Side-chain swaps in a minibinder directed at a cyanobacterial NUDIX hydrolase

The target was a NUDIX hydrolase from Cyanophyceae, represented by a sequence that may be a single domain of the protein: MSRKTNKICKQSGVIPYRVRDGKIEILLITTRKCQSWVIPKGGVCKGMTLPDSAAKEAWEEAGVVGQVNTEKIGVYQYCKGGNIYRVGLFLLPVEQVLENWTEATQRERIWLDINHAAMIVKENSLKRILQTSQNQVKI

The starting design was a minibinder of 71 residues: NNSFGQKLTLKQVFRFIKQVLESKLDNFLDRVDDLIDSGKASPEKIEEAFQDFEQESARNVRMIIEMAKEQ

This is the structural model for those sequences.
């Protein structure tokens, strides 16, 4: 009856977006050490809803502020260190980009057209979510 | 300047290329591993997987280079 399963770690994250000249742009950030381009995400803070925790991560990691959409638009997974991370995703229409933010010295950030962002992110499920989210973003 | 009001550095361009190629290589290697593990591997199936990797990688790297040229 013994069954070994991979540890599944719950996370939440946002797709931070803005509309420029009728085009949707996505903010990507680097991870601290391996310099991969990712969306803002992290472990769910105790006592927070998934979208609120995701908005907090966006504020800390990317220095962006907005009214996070509380409707989950998808889930993607990635593996790191023998663990599986499941990331619940929420749209974040960005209202402010802060010049000083918590992790500014540890991370880069860049705005990309959504199709370029979808090309660059690693996870195929995240690529598909970005590609389909164009229909869900109000221009 | 690009439509984002920012200039890509060559270091950022390289990191975009590296990330895309690593992802495509991992997908190819995983696909071959799955074929072998399932007993469905053949030279023809491996060639098909490699052709997909080659075509997607070339397309994505060209797009990144064009991004860099447009700034």
């Amino acid at each position: 009856m013994s069954r070994k399963t991979n540890k599944i770690c719950k996370q939440s994250g946002v797709i931070p977006y803005r509309v420029r000249d009728g085009k949707i742009e996505i903010l990507l950030i680097t991870t601290r050490k391996c310099q991969s381009w990712v969306i803002p995400k992290g472990g769910v803070c105790k006592g927070m809803t998934l979208p609120d925790s995701a908005a907090k991560e966006a504020w800390e990691e990317a220095g962006v502020v907005g009214q996070v959409n509380t409707e989950k638009i998808g889930v993607y997974q990635y593996c790191k260190g023998g663990n599986i991370y499941r990331v619940g995703l929420f749209l974040l229409p960005v209202e402010q980009v802060l010049e000083n933010w918590t992790e500014a010295t540890q991370r880069e950030r860049i705005w990309l057209d959504i199709n370029h962002a979808a090309m660059i992110v690693k996870e195929n499920s995240l690529k598909r979510i970005l590609q389909t989210s164009q229909n869900q973003v109000k221009i | 300047n690009n439509s984002f009001g920012q200039k890509l550095t060559l270091k950022q361009v390289f990191r975009f290329i590296k990330q895309v190629l690593e992802s495509k290589l991992d997908n190819f290697l995983d696909r071959v591993d799955d074929l072998i593990d399932s007993g469905k591997a053949s030279p023809e199936k491996i060639e098909e997987a490699f052709q997909d990797f080659e075509q997607e990688s070339a397309r994505n790297v060209r797009m990144i280079i064009e991004m860099a040229k447009e700034q």

All structures and binding effects described here were predicted by computation, and none is an experimental finding.

The target site combined strand residues (including Glu108, Ile110, Trp111 and Leu112), helical residues (including His116, Met119 and Ile120) and loops bearing Trp37 and Lys122. The starting binder laid its first helix across Trp37 and Ile120, its second against His116 and Met119, and its N-terminal loop along the strand residues. Each round altered the best design so far, termed the baseline.

1. The interaction made by the Asn60Gln variant lost predicted strength against the baseline. Asn60, in the binder's second helix, had rested against target Met119, whereas the variant could not be placed reliably. Since glutamine keeps the amide and adds a methylene, the position may have had little tolerance for extra length.

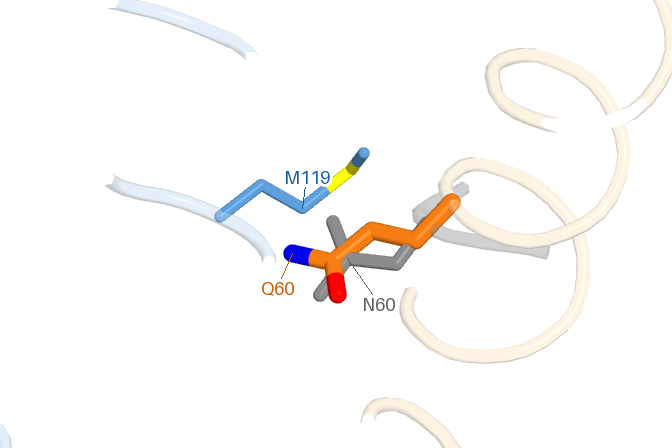
Asn60Gln beside target Met119, with the old side chain in gray, the new one in orange and the target in blue. Each close-up shows one of several predicted models, with close polar atoms joined by dashes; only those that persist from model to model count as bonds in the text.

2. With Arg15Glu in place, the binder was predicted to underperform the baseline. Arg15, in the first helix, had formed a salt bridge with target Glu108, and no dependable binding mode emerged after the swap. Bringing a carboxylate near that of Glu108 plausibly introduced repulsion.

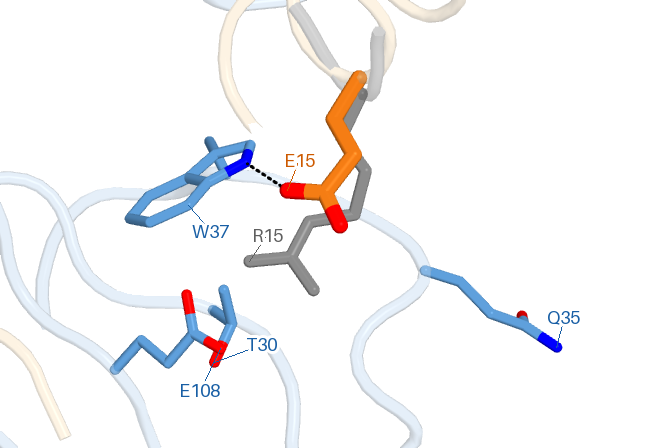
Arg15Glu with target Thr30, Gln35, Trp37 and Glu108.

3. When Asn60Met was put into the binder, modelled affinity for the target fell sharply. A hydrophobic side chain might seem a natural partner for target Met119, but the binder's position became uncertain. Methionine, like glutamine, is longer than asparagine, which again suggested that the compact amide fitted better.

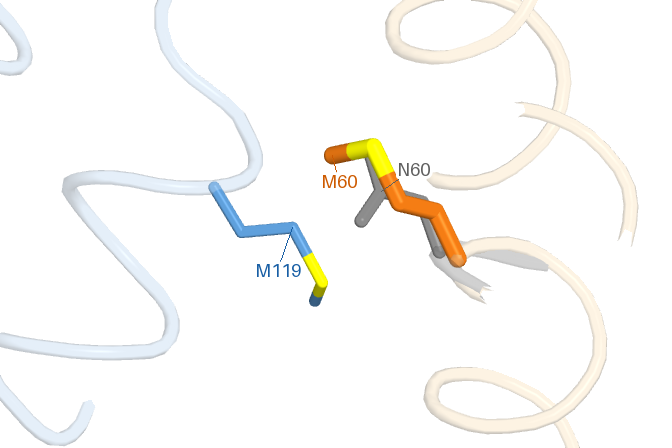
Asn60Met next to target Met119.

4. When Gln6Glu was introduced into the baseline, predicted binding was left essentially unchanged. Gln6, in the binder's N-terminal loop, had only grazed target Ile110, and glutamate made no lasting contact. There was apparently little to lose here in this design, and the swap was not kept.

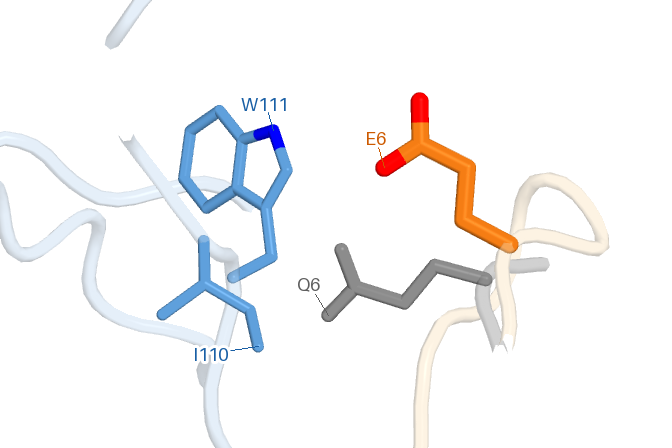
Gln6Glu with target Ile110 and Trp111.

5. Taken on its own, Phe16Met appeared to favor binding in the model. Phe16, in the first helix, had occupied a hydrophobic patch formed by target Trp37, Ile110, Leu112 and Ile120. Methionine kept these contacts apart from Ile110, and binder Gln12 gained packing against Trp37. The flexible side chain may have let the helix settle differently while still covering the patch. This variant became the baseline.

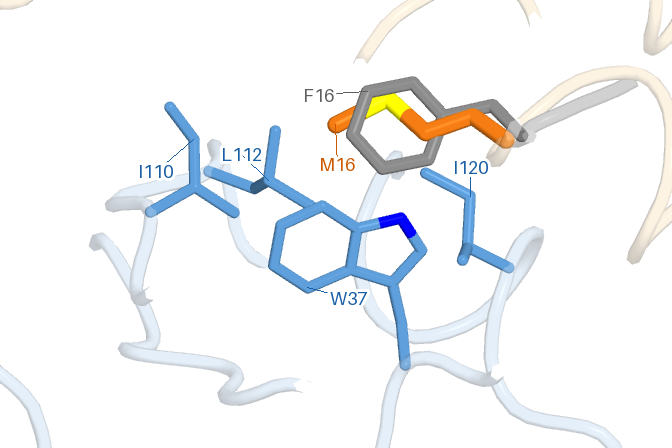
Phe16Met among target Trp37, Ile110, Leu112 and Ile120.

6. With Asn1Glu and Gln6Ile together, predicted binding weakened. In the new baseline, binder Gln6 lay against target Ile110 and Trp111 and hydrogen-bonded to the Trp111 backbone. Isoleucine, whose side chain cannot form that bond, only brushed both residues. Glu1 also lost the faint contact Asn1 had made with target Val97 and Glu99. The missing hydrogen bond was a plausible cause, although the two swaps were not separated.

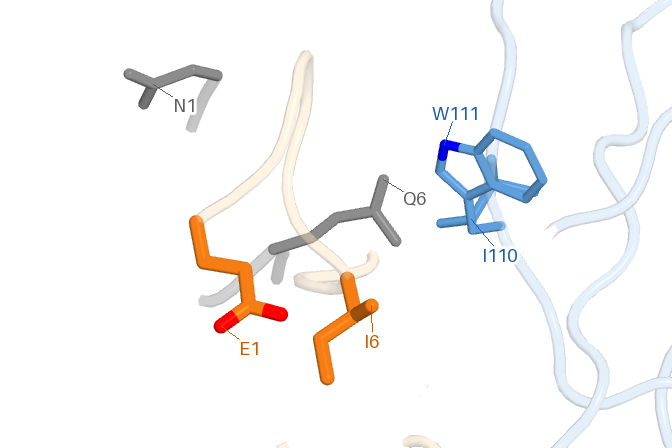
Asn1Glu and Gln6Ile with target Ile110 and Trp111, the old binder superimposed on the new pose.

7. The variant carrying Asn1Glu and Ser23Tyr lost computed binding strength against the baseline. Ser23, in the first helix, had lightly touched target Lys122, while tyrosine packed against Lys122, Asn124 and Lys127 and hydrogen-bonded to Asn124. Binder Glu1 again had no stable partner. The added contacts did not explain the decline, which could have come from either swap.

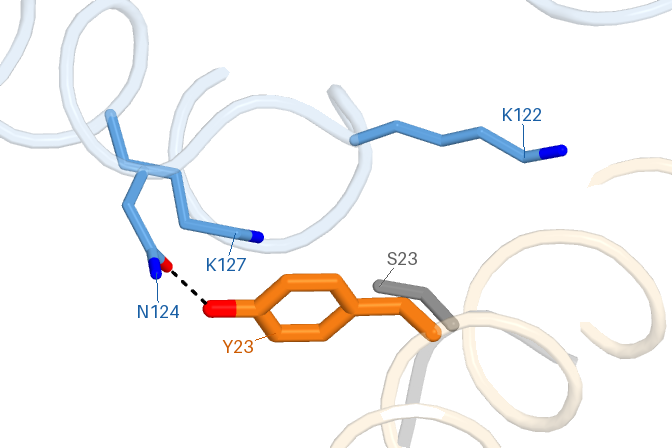
Ser23Tyr with target Lys122, Asn124 and Lys127.

8. With Ser23Glu and Asn60Val in place, the binder was predicted to fall far short of the baseline. The swaps replaced a small polar residue in each helix, one near target Lys122 and the other against Met119, and no trustworthy pose resulted. Any attraction between glutamate and lysine was apparently insufficient. Valine's β-branching suits helices poorly, but its share of the loss was unknown.

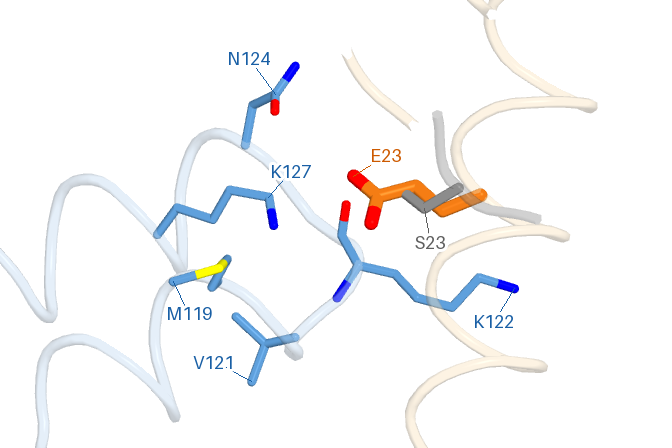
Ser23Glu with target Met119, Val121, Lys122, Asn124 and Lys127.

9. When Gln19Val was put into the binder, predicted affinity dropped steeply. Gln19, in the first helix, had packed against target Ser36, Trp37 and Lys122 while hydrogen-bonding to the backbone of Trp37 and Ile120. Valine has neither the reach nor the polar groups to span these segments, and the variant had no well-defined placement. The glutamine therefore seemed to act as an anchor.

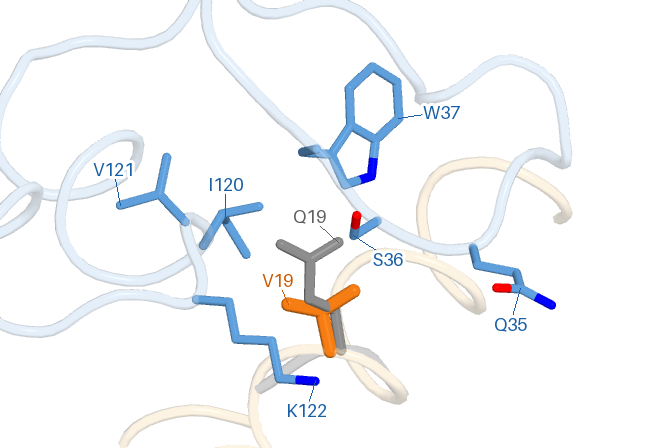
Gln19Val with target Gln35, Ser36, Trp37, Ile120, Val121 and Lys122.

10. When Asp33Glu was introduced, computed binding stayed about where it was. Neither acid at this first-helix position made persistent contact with the target, consistent with a conservative change outside the interface. The baseline was retained.

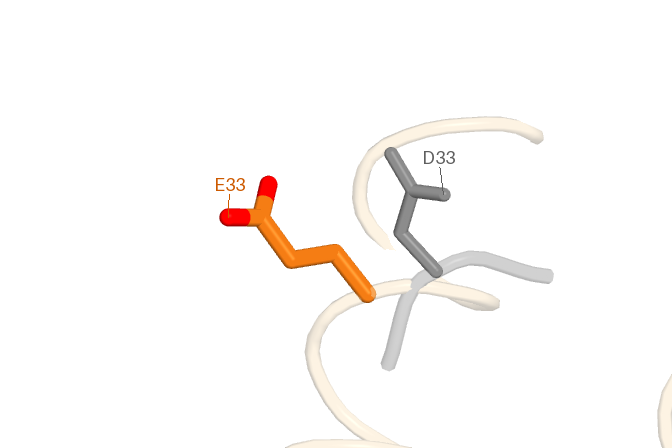
Asp33Glu, with no target residue near enough to be drawn.

11. Taken alone, Asn1Gln appeared neutral for predicted binding. The binder's terminal residue exchanged glancing contacts with target Val97 and Glu99 for an equally slight one with Arg20, and binder Phe4 gained packing against Val97 and Trp111. These loop rearrangements brought no evident benefit, and the swap was not carried forward.

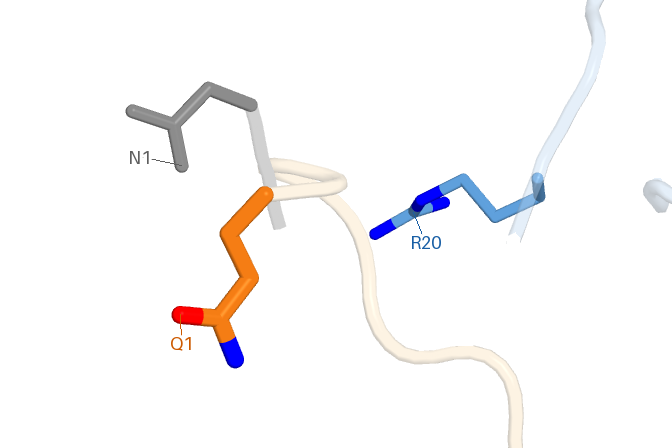
Asn1Gln near target Arg20, the old binder superimposed on the new pose.

12. With Arg15Ser, modelled binding improved. Binder Arg15 had lain against target Thr30, Gln35 and Trp37 as well as pairing with Glu108, and serine replaced all of this with a hydrogen bond to Trp37. The salt bridge was thus dispensable, perhaps because ordering and desolvating a long charged side chain offset its value. The loss with glutamate in round 2 then more likely reflected the added negative charge than the missing arginine. Ser15 joined Met16 in the baseline.

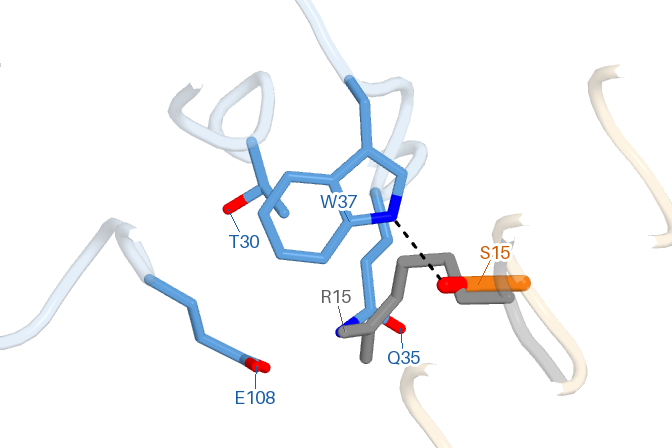
Arg15Ser with target Thr30, Gln35, Trp37 and Glu108.

13. The interaction made by the variant with Ser3Asp and Gln6Phe was predicted to be far weaker than that of the baseline. Binder Gln6 had packed against target Ile110 and Trp111, whereas phenylalanine only skimmed these residues, Arg18 and Glu25. Binder position 3 went from no stable contact to a marginal one with Trp111. The ring may have seated poorly on the strand, though a cost from the aspartate could not be excluded.

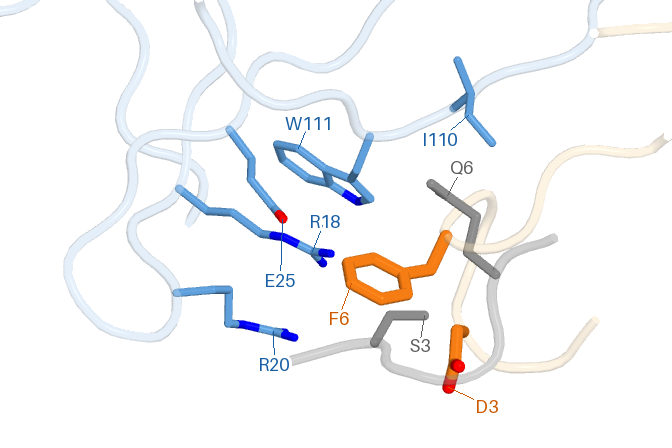
Gln6Phe and Ser3Asp with target Arg18, Arg20, Glu25, Ile110 and Trp111.

14. With Met16Val in place, the binder was expected to underperform the baseline by a wide margin. Valine retained target Trp37 and Ile120 but lost Leu112. The binder also shifted, and its Ser23 lost the hydrogen bond it made in this baseline to the backbone of target Lys122. A short, branched residue probably could not fill the patch without displacing the helix.

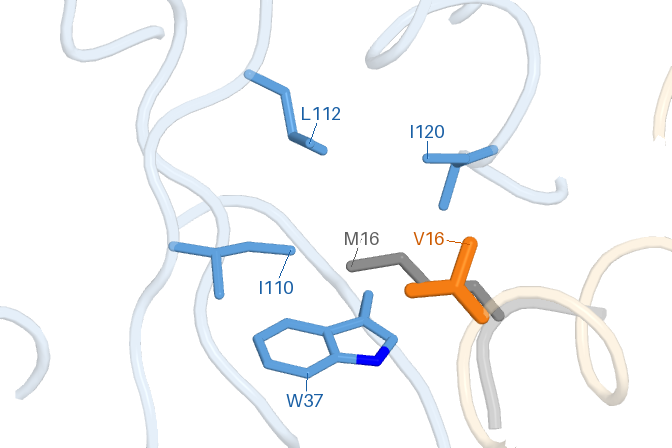
Met16Val among target Trp37, Ile110, Leu112 and Ile120.

15. When Gln6Ile and Ser23Ala were put into the binder, computed affinity fell. Packing from position 6 against target Ile110 and Trp111 dwindled to a light touch on Ile110, and alanine, lacking a hydroxyl, gave up the hydrogen bond to the Lys122 backbone. Either loss, or both, could have accounted for the result.

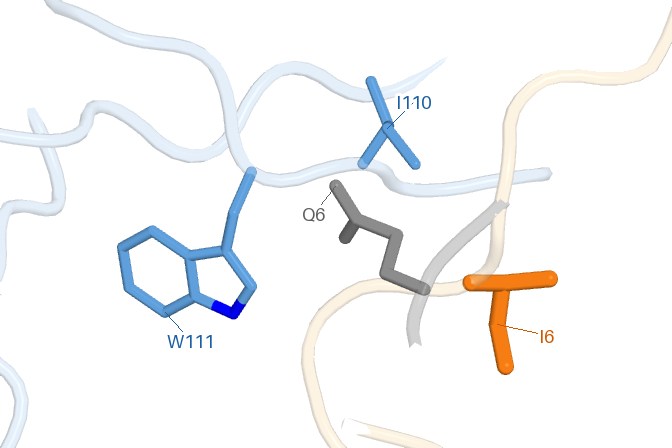
Gln6Ile beside target Ile110 and Trp111.

16. When Met16Lys was introduced into the baseline, predicted binding was greatly weakened. The complex could no longer be modelled with confidence. Lysine is long and flexible like methionine, so the likely difficulty was burying its charge among target Trp37, Leu112 and Ile120.

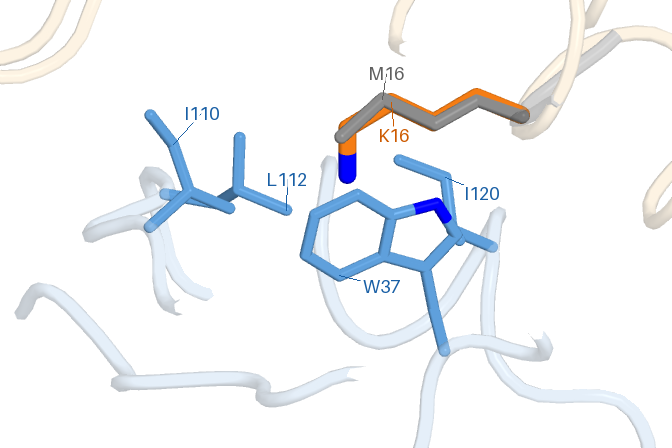
Met16Lys with target Trp37, Ile110, Leu112 and Ile120, the variant superimposed on the earlier design's pose.

17. By itself, Phe4Glu appeared binding-neutral in the model. Binder Phe4 had lain against target Trp111, Leu112 and Asp113 in the starting design, but it had no sustained contact in this baseline, and neither did glutamate. The swap was set aside.

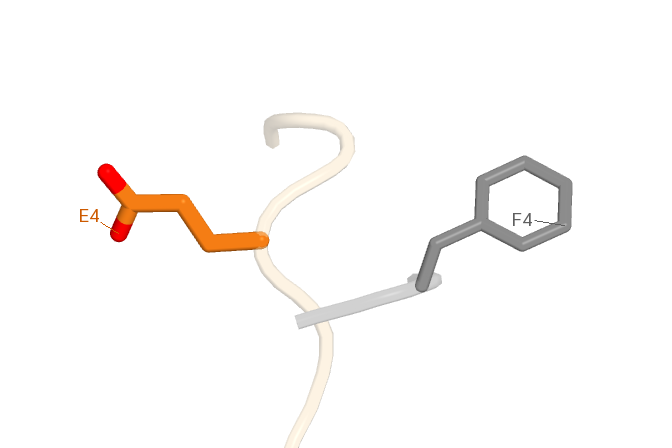
Phe4Glu, the old binder superimposed on the new pose, with no target residue near enough to be drawn.

18. With Phe4His, predicted binding held steady. Histidine likewise found no regular partner, and new packing between binder Val20 and target Met119 made no evident difference. Tolerance of such different side chains suggested that this loop position contributed little, and the baseline stood.

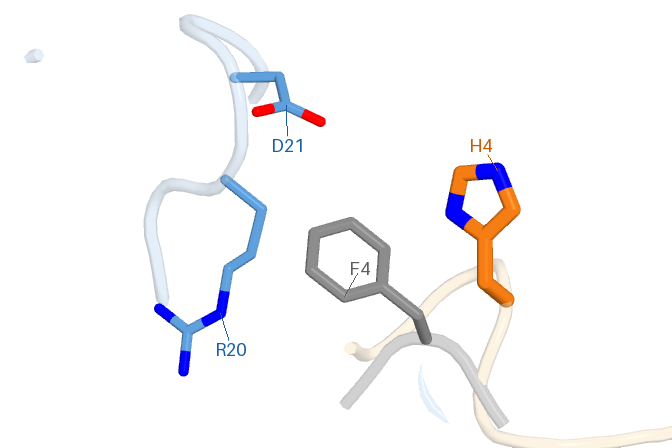
Phe4His with target Arg20 and Asp21.

19. The variant combining Met16Phe and Met63Glu gained predicted binding strength over the baseline. The restored Phe16 recovered target Ile110 alongside Trp37, Leu112 and Ile120. In the second helix, Glu63 kept methionine's contact with target Met119 and added packing and a hydrogen bond with His116. Binder Val20 gained contact with Met119, while binder Gln12 and Met67 lost their packing against Trp37 and Leu112, respectively. Glutamate plausibly suited this edge by offering methylenes to the methionine and a carboxylate to the histidine. Round 5 had favored Met16, which hinted at a benefit from Glu63, but that comparison preceded Ser15, and Met63Glu was never tested alone. Both swaps were kept.

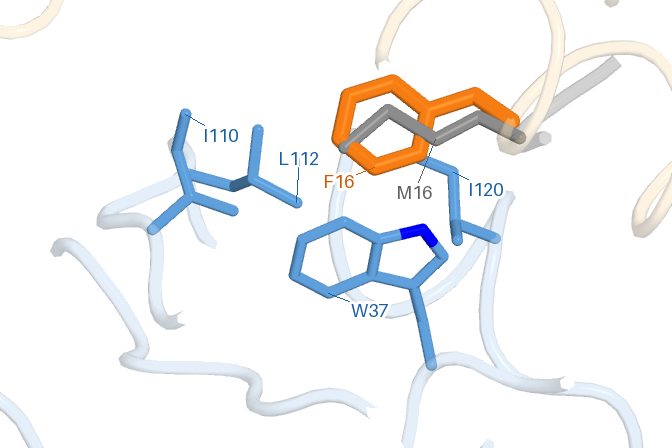
Met16Phe among target Trp37, Ile110, Leu112 and Ile120.

The design from round 19 was the best overall: NNSFGQKLTLKQVFSFIKQVLESKLDNFLDRVDDLIDSGKASPEKIEEAFQDFEQESARNVREIIEMAKEQ

It differed from the start only by Arg15Ser and Met63Glu, yet it was predicted to bind far better, through a confidently modelled interface.

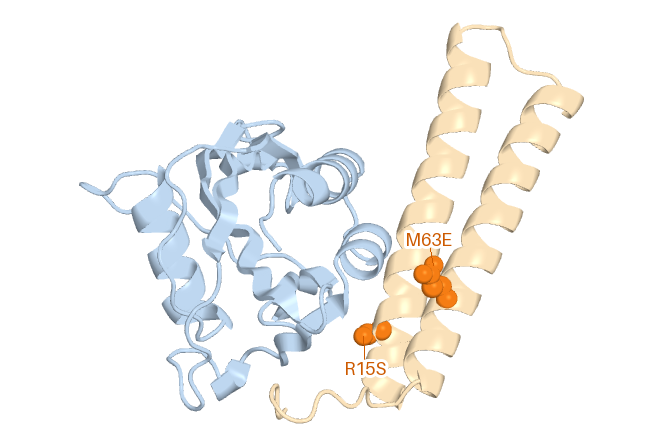
The final complex, with the target in pale blue, the binder in pale orange and the side chains changed by Arg15Ser and Met63Glu as orange spheres.

Overall, the predictions favored a sizeable hydrophobic residue, phenylalanine or methionine, at binder position 16, covering target Trp37, Leu112 and Ile120. Around it they favored neutral hydrogen-bonding side chains, chiefly binder Gln19 for the backbone of Trp37 and Ile120, and Ser15 for Trp37. Binder Gln6 and Ser23, which reached the backbone of target Trp111 and Lys122 respectively, also seemed worth keeping, although the losses there came only from paired swaps. In the second helix, the preferred arrangement placed compact Asn60 against target Met119 and, in combination with Phe16, Glu63 against His116. Binder Leu8, Gln12, Val20, Ile64 and Met67 completed the interface but were never varied.

The predictions disfavored valine or lysine at binder position 16, valine at 19, glutamate at 15 and longer side chains at 60. Single swaps at positions 1, 4 and 33, which had little or no contact with the target when tested, left predicted binding about the same.